The surface this antibody Fv covered was a helix on the Halobacterial output domain-containing protein from Halosimplex, together with the loop after it and a neighbouring strand and loop. All structures and binding changes here came from computation, and none was observed in an experiment.

Target: MNHQTDADATEAYEVELDSVDADSPSVAVIRTVAALTDTPLDSLDYIGETVDPDALDAILASGDDGGCRVTFRYEGYVVEVVGTERLRLRPAAHRSVDAARD

Starting Fv: VH: QVQLVQSGAEVKKPGASVKVSCKASGYTFGDDRISWVRQAPGQGIEWMGWIITSVNAKNYAQKVQGRVTMTTDRSTSTAYMDLRSLRSDDTAVYYCARRELNLHGYGPDTVDEEVWGQGTTVTVSS VL: DVVMTQSPLSLPVTLGQPASISCRSSQSLLDSKGDNQLNWFQQRPGQSPRRLIYKASNRASGVPDRFSGSGSGTDFTLKISRVEAEDVGFYYCMQSVQSPWTFGGGTKVEIK

Predicted starting complex, target first:
Amino acid sequence: MNHQTDADATEAYEVELDSVDADSPSVAVIRTVAALTDTPLDSLDYIGETVDPDALDAILASGDDGGCRVTFRYEGYVVEVVGTERLRLRPAAHRSVDAARD
Amino acid sequence: QVQLVQSGAEVKKPGASVKVSCKASGYTFGDDRISWVRQAPGQGIEWMGWIITSVNAKNYAQKVQGRVTMTTDRSTSTAYMDLRSLRSDDTAVYYCARRELNLHGYGPDTVDEEVWGQGTTVTVSS
Amino acid sequence: DVVMTQSPLSLPVTLGQPASISCRSSQSLLDSKGDNQLNWFQQRPGQSPRRLIYKASNRASGVPDRFSGSGSGTDFTLKISRVEAEDVGFYYCMQSVQSPWTFGGGTKVEIK
């Protein structure tokens, strides 16, 4: 079994949501991942397979000043969205094609 | 026609800082990756880092981490690389390169839109 | 860091003859999407670098079809089918699979 480790914590990206041209946090996540990975938007996995984008946006909009935080995996990143202010992305643990379960 | 024009040559003493500019003409920054590399005299090419203009995400080479800051000004379509605490082994030609990221999925691959600045010579000597 | 090793370091060629440059990486350059993130750059004397090849085998726009790239994983080759005078200069491979992006040491191509 592949174990995730803290080795990737030093590669985190921090992005202010106001700096992303997006109408909602869910769209900002998608645009940021597309830019980081140099991938067309329509070639990314549908984010709804991981988290309901309308539910995500609604939960974040209902929280005050960073009181609401949502963390999920998307496109090889661990994504944390903090209210409507910022998001953090760090690479998820590497998965080897030869990896075996313990 | 897109061009990247870099600021002029700089001569600095050890311990000083330098800020190299890279201005796009005929083009306004959007979804772009601006990469910085350097080339010491008679040597190969060393990557320093990149910045993505649309989301202000940055990635610096570990060798210069803590001494470098990369920024952009979208209103002037200018990228900056600020290198502090200069040493003699920072003597190099510094290049910026711009790639337009193709996030909408149409048209040619974004690598086809890559443009390089002319280079900025930075000399660090006592 | 991924180490990129080029050979040869110097490649004297005759005009009109083929040239071949090898690049090896210390680890696989395959990304999670199955693309080899291997690039080739040309630097003519006194000029900025220019990307020739991306994803191991795709020519950048405006690059003549006498340039071709091949390889996968850790072993890659740049070929020039018929060397022309304007092909003189340095050639570098570069991996973009992980930070820091790293270049090979370069290959000087010159006409003998």

Numbering is sequential along each chain, and binder residues carry VH or VL to set them apart from the target's. Each design was made from the best so far, which I call the parent.

The first design combined VH Asn102→Lys and VH Val111→Ile in CDR-H3. The asparagine had grazed the target's Asp38 and Pro40, while the valine had no lasting contact. Carrying these replacements, the binder was predicted to interact far more weakly than the parent. It had no reliable pose, so there was no sign of lysine pairing with Asp38, and no way to apportion blame.

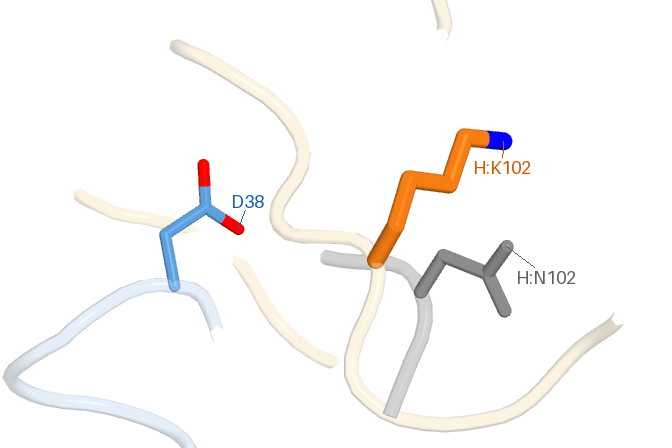
VH Asn102→Lys near target Asp38, with the old side chain gray, the new one orange and the target blue. Here and below, any dashes link polar atoms that lie close in one sampled model; a bond that most other predictions lack is treated as absent in the text.

Next came VH Leu101→Phe, VH Leu103→Ile and VL Lys33→Tyr. VH Leu101 had rested on Ala35 and Asp38. VH Leu103 had covered Ala34 and Ala35 and shared a backbone hydrogen bond with Leu41, while the CDR-L1 lysine bonded to Thr39. As for binding, the prediction was much looser, with no dependable placement. Alanines offer a shallow surface that may suit leucine better than a rigid ring or a β-branched side chain, though the lysine could also have mattered.

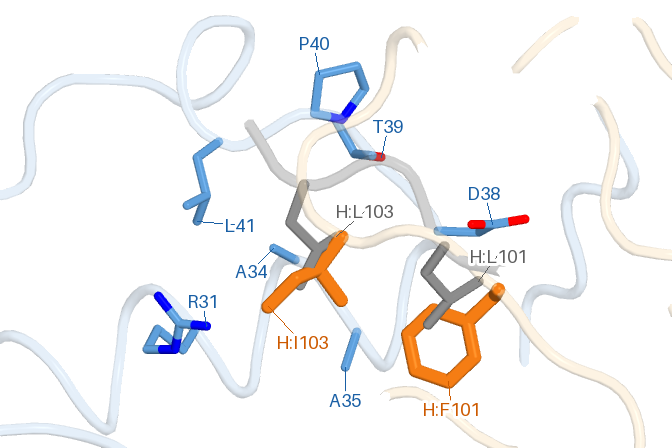
VH Leu101→Phe and VH Leu103→Ile beside target Ala34, Ala35 and Asp38 to Leu41.

VH Gly105→Leu and VH Thr110→Pro changed a CDR-H3 glycine that brushed Pro40 and Asp42 and a threonine with no regular contact. The pair seemed to leave predicted affinity lower. The binder shifted: the new leucine lay against Leu41, VH Arg33 bonded to the Ala35 backbone and VH Asn102 settled on Pro40, while the proline made no steady contact. But VH Leu103 lost its backbone bond to Leu41, which perhaps outweighed those gains.

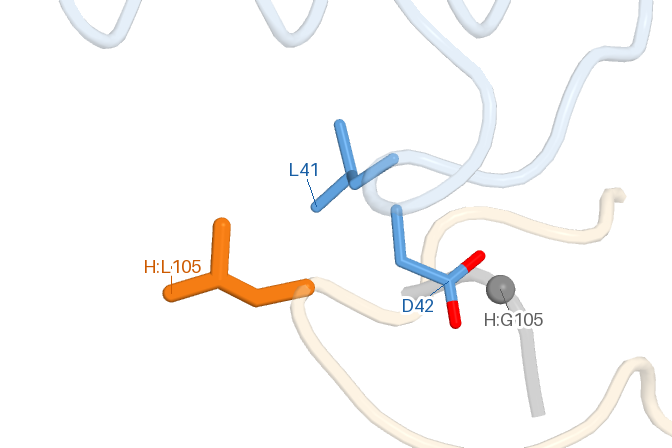
VH Gly105→Leu near target Leu41 and Asp42, with the old binder laid onto the new pose.

VH Ile52→Lys came with VH Thr110→Asp. The isoleucine, in CDR-H2, had sat on Ala35 and Leu36, and the threonine was clear of the target. In this variant, computed recognition was far poorer than in the parent, and no convincing complex emerged. Putting a charge on that nonpolar patch was a plausible cause, although the aspartate was never tested alone.

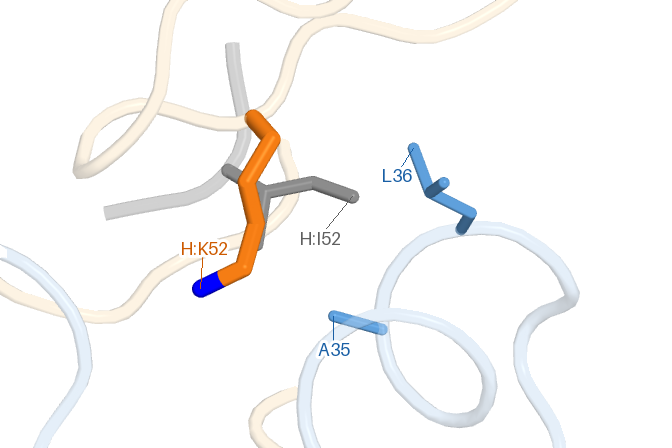
VH Ile52→Lys beside target Ala35 and Leu36.

VH Ile52→Leu and VH Leu103→Gln altered side chains on either side of Ala35, one also touching Leu36 and the other Ala34. As a variant of the parent, this was predicted to be a much weaker binder, without a settled pose. Leucine preserved the greasy character of its position, so I would suspect the polar glutamine first, though shape could have counted too.

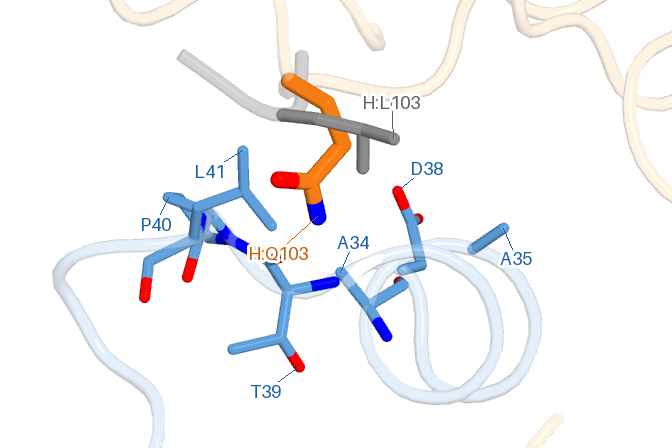
VH Leu103→Gln near target Ala34, Ala35 and Leu41, with the variant laid onto the earlier pose.

VH Asn56→Gly in CDR-H2 and VH His104→Asn in CDR-H3 replaced residues with no consistent target contact. With these, the binder formed a stronger modelled interaction than the parent. The pose moved, the glycine skimmed Ser19, and VH Leu103 extended its packing to Asp38, although VL Lys33 let go of Thr39. The new asparagine had no firm contact. Glycine may have let its loop settle more comfortably, but the two effects could not be separated. This design became the parent.

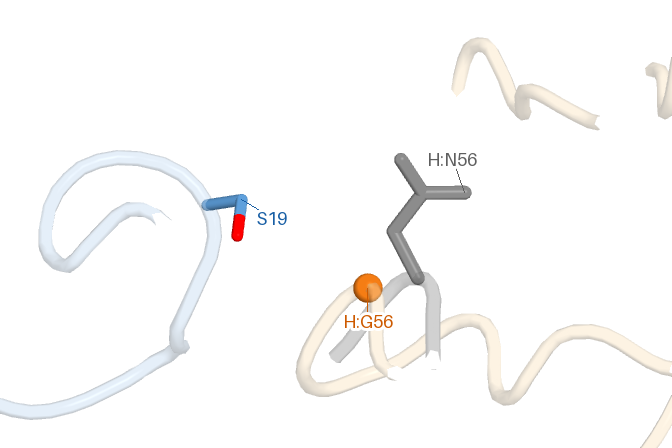
VH Asn56→Gly near target Ser19.

On that background came VH Arg33→Lys, VH Leu101→Phe and VH Leu103→Ile. The CDR-H1 arginine had lightly touched Ala35 and Leu36, while the leucines covered Ala34, Ala35 and Asp38 between them. Here the modelled binding was far looser, with no trustworthy pose. The same leucine replacements had now fared badly with different partners, which pointed to one or both of them.

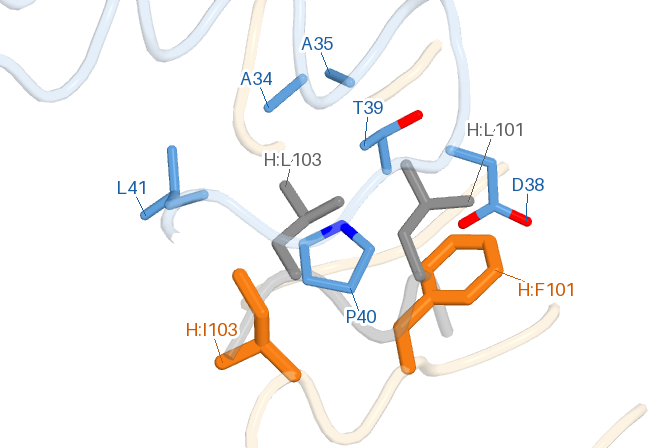
VH Leu101→Phe and VH Leu103→Ile near target Ala34, Ala35 and Asp38, with the variant laid onto the earlier pose.

VH Tyr106→Asp, VH Gly107→Asp and VL Ser32→Asp put acids at CDR-H3 and CDR-L1 positions that had no stable contact. It appeared that they left predicted affinity higher. None of the aspartates engaged the target, but VL Lys33 gained a hydrogen bond to the Thr37 backbone. The contacts did not really explain the result, especially against an acidic target, though the loops may have been better positioned. All three replacements were carried forward in the new parent.

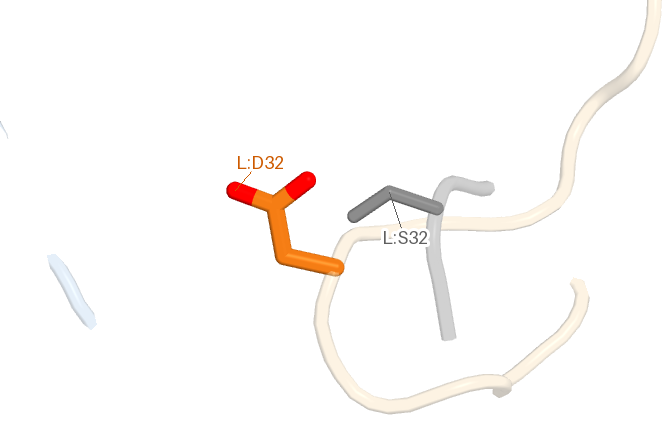
VL Ser32→Asp, with no target residue close enough to be drawn.

VH Gly56→Phe and VH Asn104→Leu enlarged a glycine now grazing Glu14 and Ser19 and replaced an asparagine just reaching Pro40. Recognition by this variant was computed to be far poorer. The ring lay on Ser19 and the leucine brushed Leu41, but the binder moved. It lost the parent's hydrogen bonds from VH Ser54 to Asp21, VH Asn102 to Asp38 and VL Lys33 to Thr37. The added bulk probably displaced both edges of the interface.

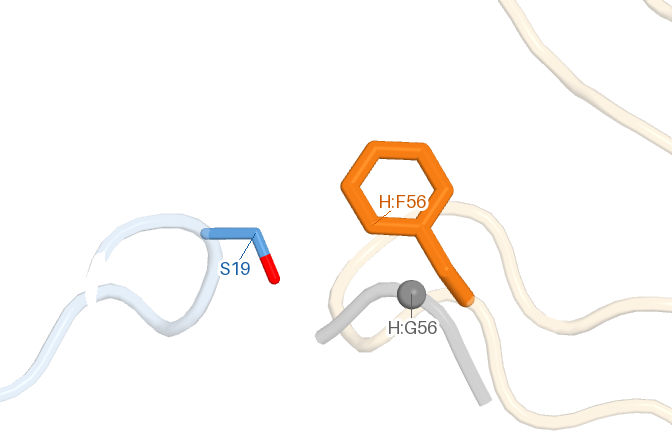
VH Gly56→Phe beside target Ser19.

VH Ser54→Lys was paired with VH Leu101→Thr. The CDR-H2 serine had bonded backbone to backbone with Asp21, and the leucine had lain on Ala35 and Asp38. This relative of the parent was expected to be a much weaker binder, and could not be placed with confidence. Threonine may have been too short to cover the helix, and lysine would have sat near the like charge of Arg31.

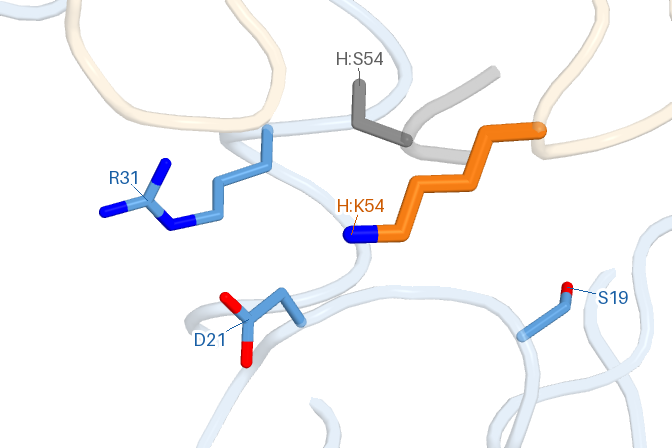
VH Ser54→Lys near target Ser19, Asp21 and Arg31.

VH Ser54→Asp changed that same partner of Asp21, alongside VH Ala57→Gly at a position just touching Val15 and Leu36. Carrying both, the binder had a far weaker predicted interaction and no clear pose. Since the opposite charge had done no better, I inferred that size or loop geometry might matter at VH position 54. The extra glycine could also have loosened CDR-H2.

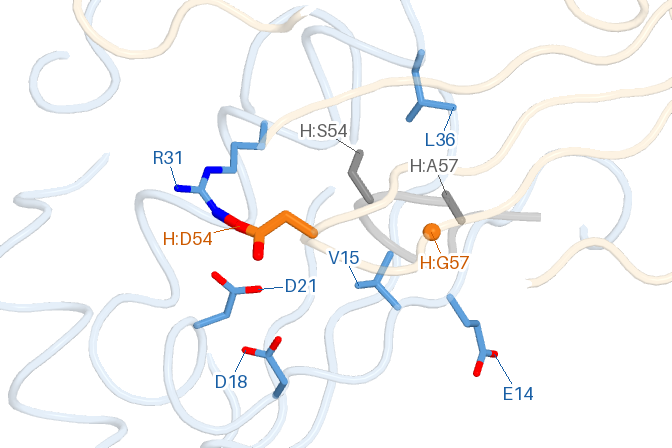
VH Ser54→Asp and VH Ala57→Gly near target Val15, Asp21, Arg31 and Leu36.

VH Lys58→Trp, VH Leu101→Phe and VH Asn102→Trp introduced aromatics. The CDR-H2 lysine had grazed Tyr13, the leucine had covered Ala35 and Asp38, and the asparagine had bonded to Asp38 through its backbone. The prediction for this set was much looser binding, with the placement unresolved. Large rings at adjacent CDR-H3 positions may have crowded the end of the helix.

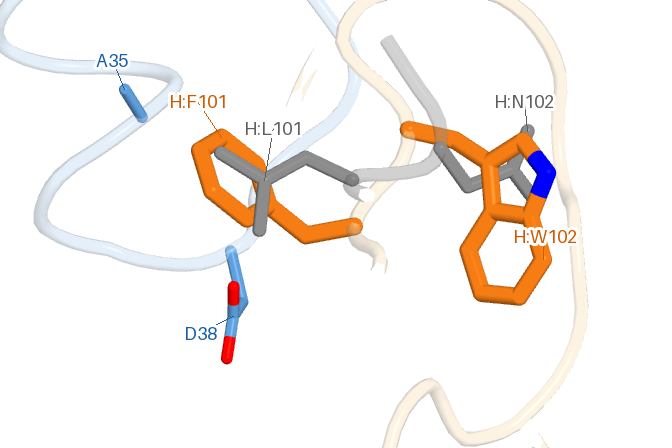
VH Leu101→Phe and VH Asn102→Trp beside target Ala35 and Asp38.

VH Asn59→Ser shortened a CDR-H2 residue lying against Tyr13, and VL Ser99→Gly trimmed a CDR-L3 residue with no lasting contact. These seemed to leave computed affinity about where it was. In a shifted pose, the new serine hydrogen-bonded to Glu11 and the glycine brushed it, while VL Lys33 lost Thr37. Gains and losses presumably balanced, and the parent was kept.

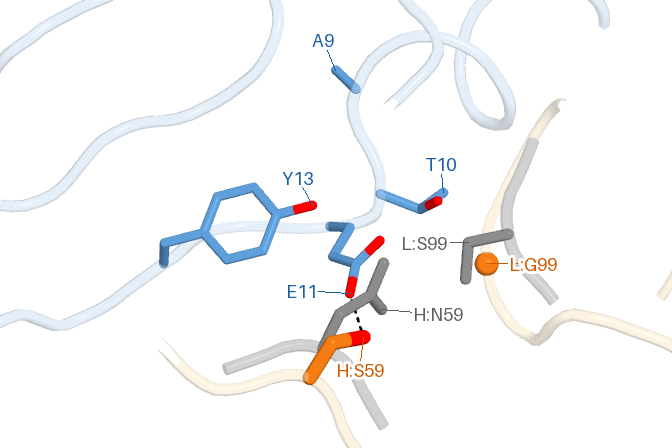
VH Asn59→Ser and VL Ser99→Gly near target Glu11 and Tyr13.

VH Gly105→Ser and VL Ser99→Phe added bulk to the glycine skimming Pro40 and to that unengaged serine. In this variant, predicted recognition was poorer than in the parent. The new serine grazed Pro40 and Asp42, the ring just reached Tyr13, and VH Asn59 gained a hydrogen bond to Tyr13. Those likely failed to repay the lost bonds from VH Ser54 to Asp21 and VL Lys33 to Thr37.

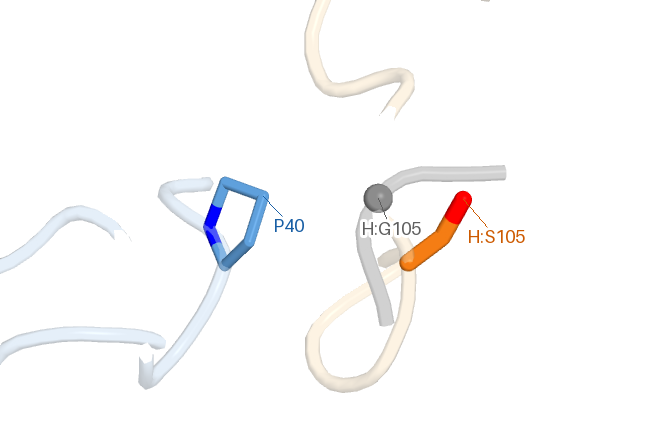
VH Gly105→Ser beside target Pro40.

Then came VH Asp31→Glu, VH Ile52→Leu and VH Arg99→Ala. The CDR-H1 aspartate had formed a salt bridge with Arg31, the CDR-H3 arginine another with Asp38, and the isoleucine had covered Ala35 and Leu36. The variant was modelled as a far weaker binder. Leucine kept the isoleucine's contacts, but both salt bridges vanished, even though glutamate preserved the charge. The pose shifted, separating VH Ser54 from Asp21, VH Leu101 from Asp38 and VH Leu103 from Ala35. The bridges had probably held the binder in register.

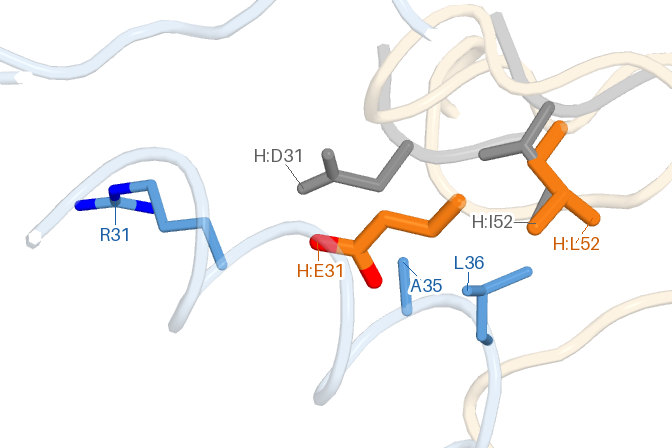
VH Ile52→Leu and VH Asp31→Glu near target Arg31, Ala35 and Leu36.

VH Ser54→Asn, VH Gly105→Asp and VL Ser99→Pro replaced the partner of Asp21, the glycine by Pro40 and the unengaged CDR-L3 serine. Bearing these, the binder was predicted to interact far more weakly. The asparagine only brushed Ser19, Val20, Asp21 and Arg31, without the backbone bond, and VH Val55 came off Val20 and Ala35. The aspartate grazed Asp42 and the proline had no steady contact. A disturbed CDR-H2 tip and acid meeting acid were both plausible costs.

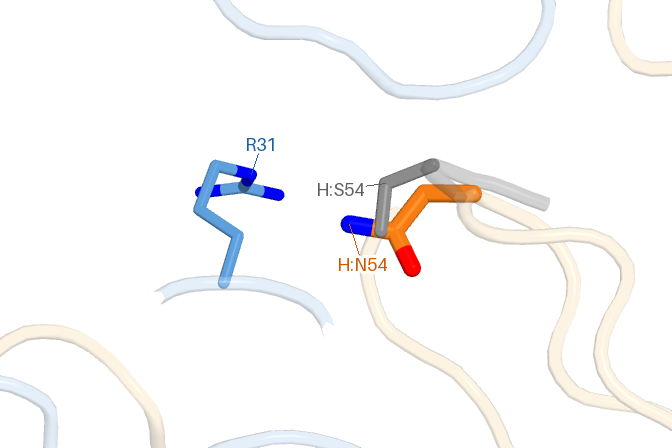
VH Ser54→Asn near target Arg31.

VH Gly56→Asn restored the starting residue where glycine had skimmed Glu14 and Ser19. With it came VH Ala57→Leu, where alanine had grazed Val15 and Leu36, and VH Asn102→Arg, at the backbone bond to Asp38. Binding, by the computation, was much looser. Arginine kept that bond, asparagine brushed Ser19, and leucine packed against Tyr13, Val15 and Leu36. But the binder shifted, with VH Ile52 losing Leu36 and VH Ser54 losing Asp21, as though the larger residues had levered CDR-H2 away.

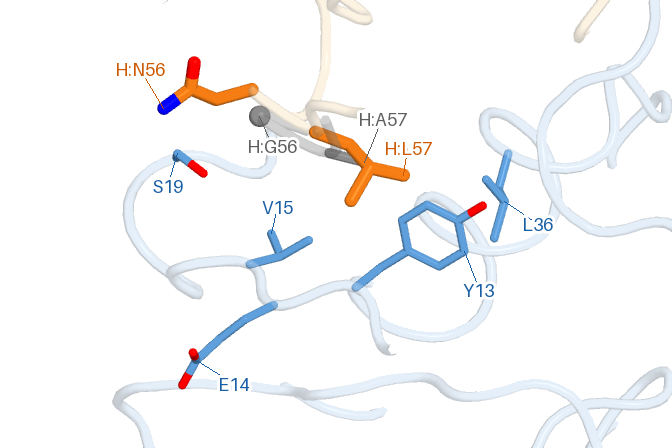
VH Ala57→Leu and VH Gly56→Asn near target Tyr13, Val15, Ser19 and Leu36.

VH Ser54→Ala, VH Gly56→Tyr and VH Leu101→Met changed the contacts with Asp21, with Glu14 and Ser19, and with Ala35 and Asp38, respectively. They appeared to leave predicted affinity far lower, and no credible pose remained. The tyrosine may have crowded CDR-H2, as suspected for phenylalanine, but losing the serine's hydroxyl or the leucine's shape could also have contributed.

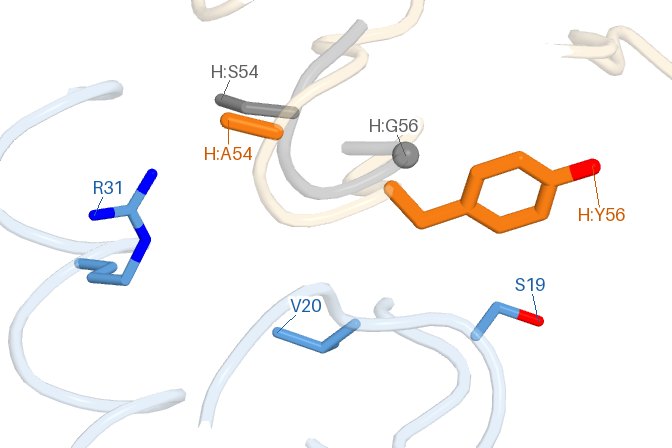
VH Ser54→Ala and VH Gly56→Tyr near target Ser19, Val20 and Arg31.

The best design overall therefore carried VH Asn56→Gly, VH His104→Asn, VH Tyr106→Asp, VH Gly107→Asp and VL Ser32→Asp. It was predicted to bind far better than the start, with moderate confidence in its interface.

Final Fv: VH: QVQLVQSGAEVKKPGASVKVSCKASGYTFGDDRISWVRQAPGQGIEWMGWIITSVGAKNYAQKVQGRVTMTTDRSTSTAYMDLRSLRSDDTAVYYCARRELNLNGDDPDTVDEEVWGQGTTVTVSS VL: DVVMTQSPLSLPVTLGQPASISCRSSQSLLDDKGDNQLNWFQQRPGQSPRRLIYKASNRASGVPDRFSGSGSGTDFTLKISRVEAEDVGFYYCMQSVQSPWTFGGGTKVEIK

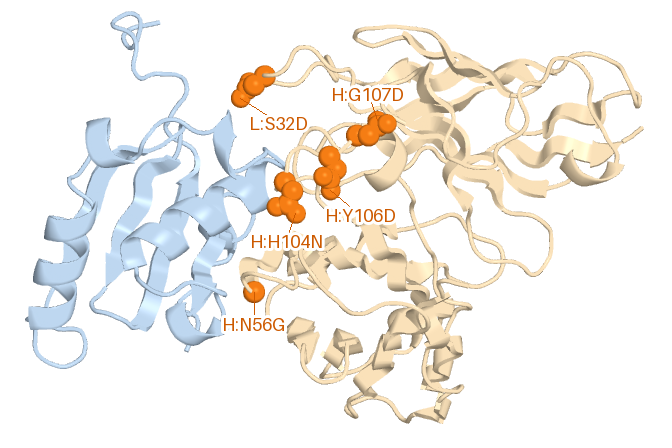
The final complex, with the target pale blue, the binder pale orange and side chains differing from the start as orange spheres.

On this target, the predictions favored aliphatic cover for Ala34, Ala35 and Leu36, supplied by VH Ile52, VH Leu101 and VH Leu103. VH Val55 extended that cover to Val20 and Arg31, and VH Trp50 lay on Tyr13 and Leu36, with VH Asn59 beside Tyr13. Complementary charges surrounded this core: VH Asp31 met Arg31, VH Arg99 met Asp38, and framework VH Arg74 met Asp21. Hydrogen bonds involving backbone fastened the edges, from VH Ser54 to Asp21, VH Asn102 to Asp38, VH Leu103 to Leu41, and VL Lys33 to Thr37 and Asp38.

Because replacements always came in groups, preferences at single positions remained inferences. The predictions favored keeping both CDR-H3 leucines, the salt bridges, serine at VH 54 and glycine at VH 56 and 105, and the gains came from changing residues outside the main contacts. They argued against charged, polar or aromatic replacements over the alanine patch, and against bulk at the rim that bought new packing at the cost of backbone hydrogen bonds.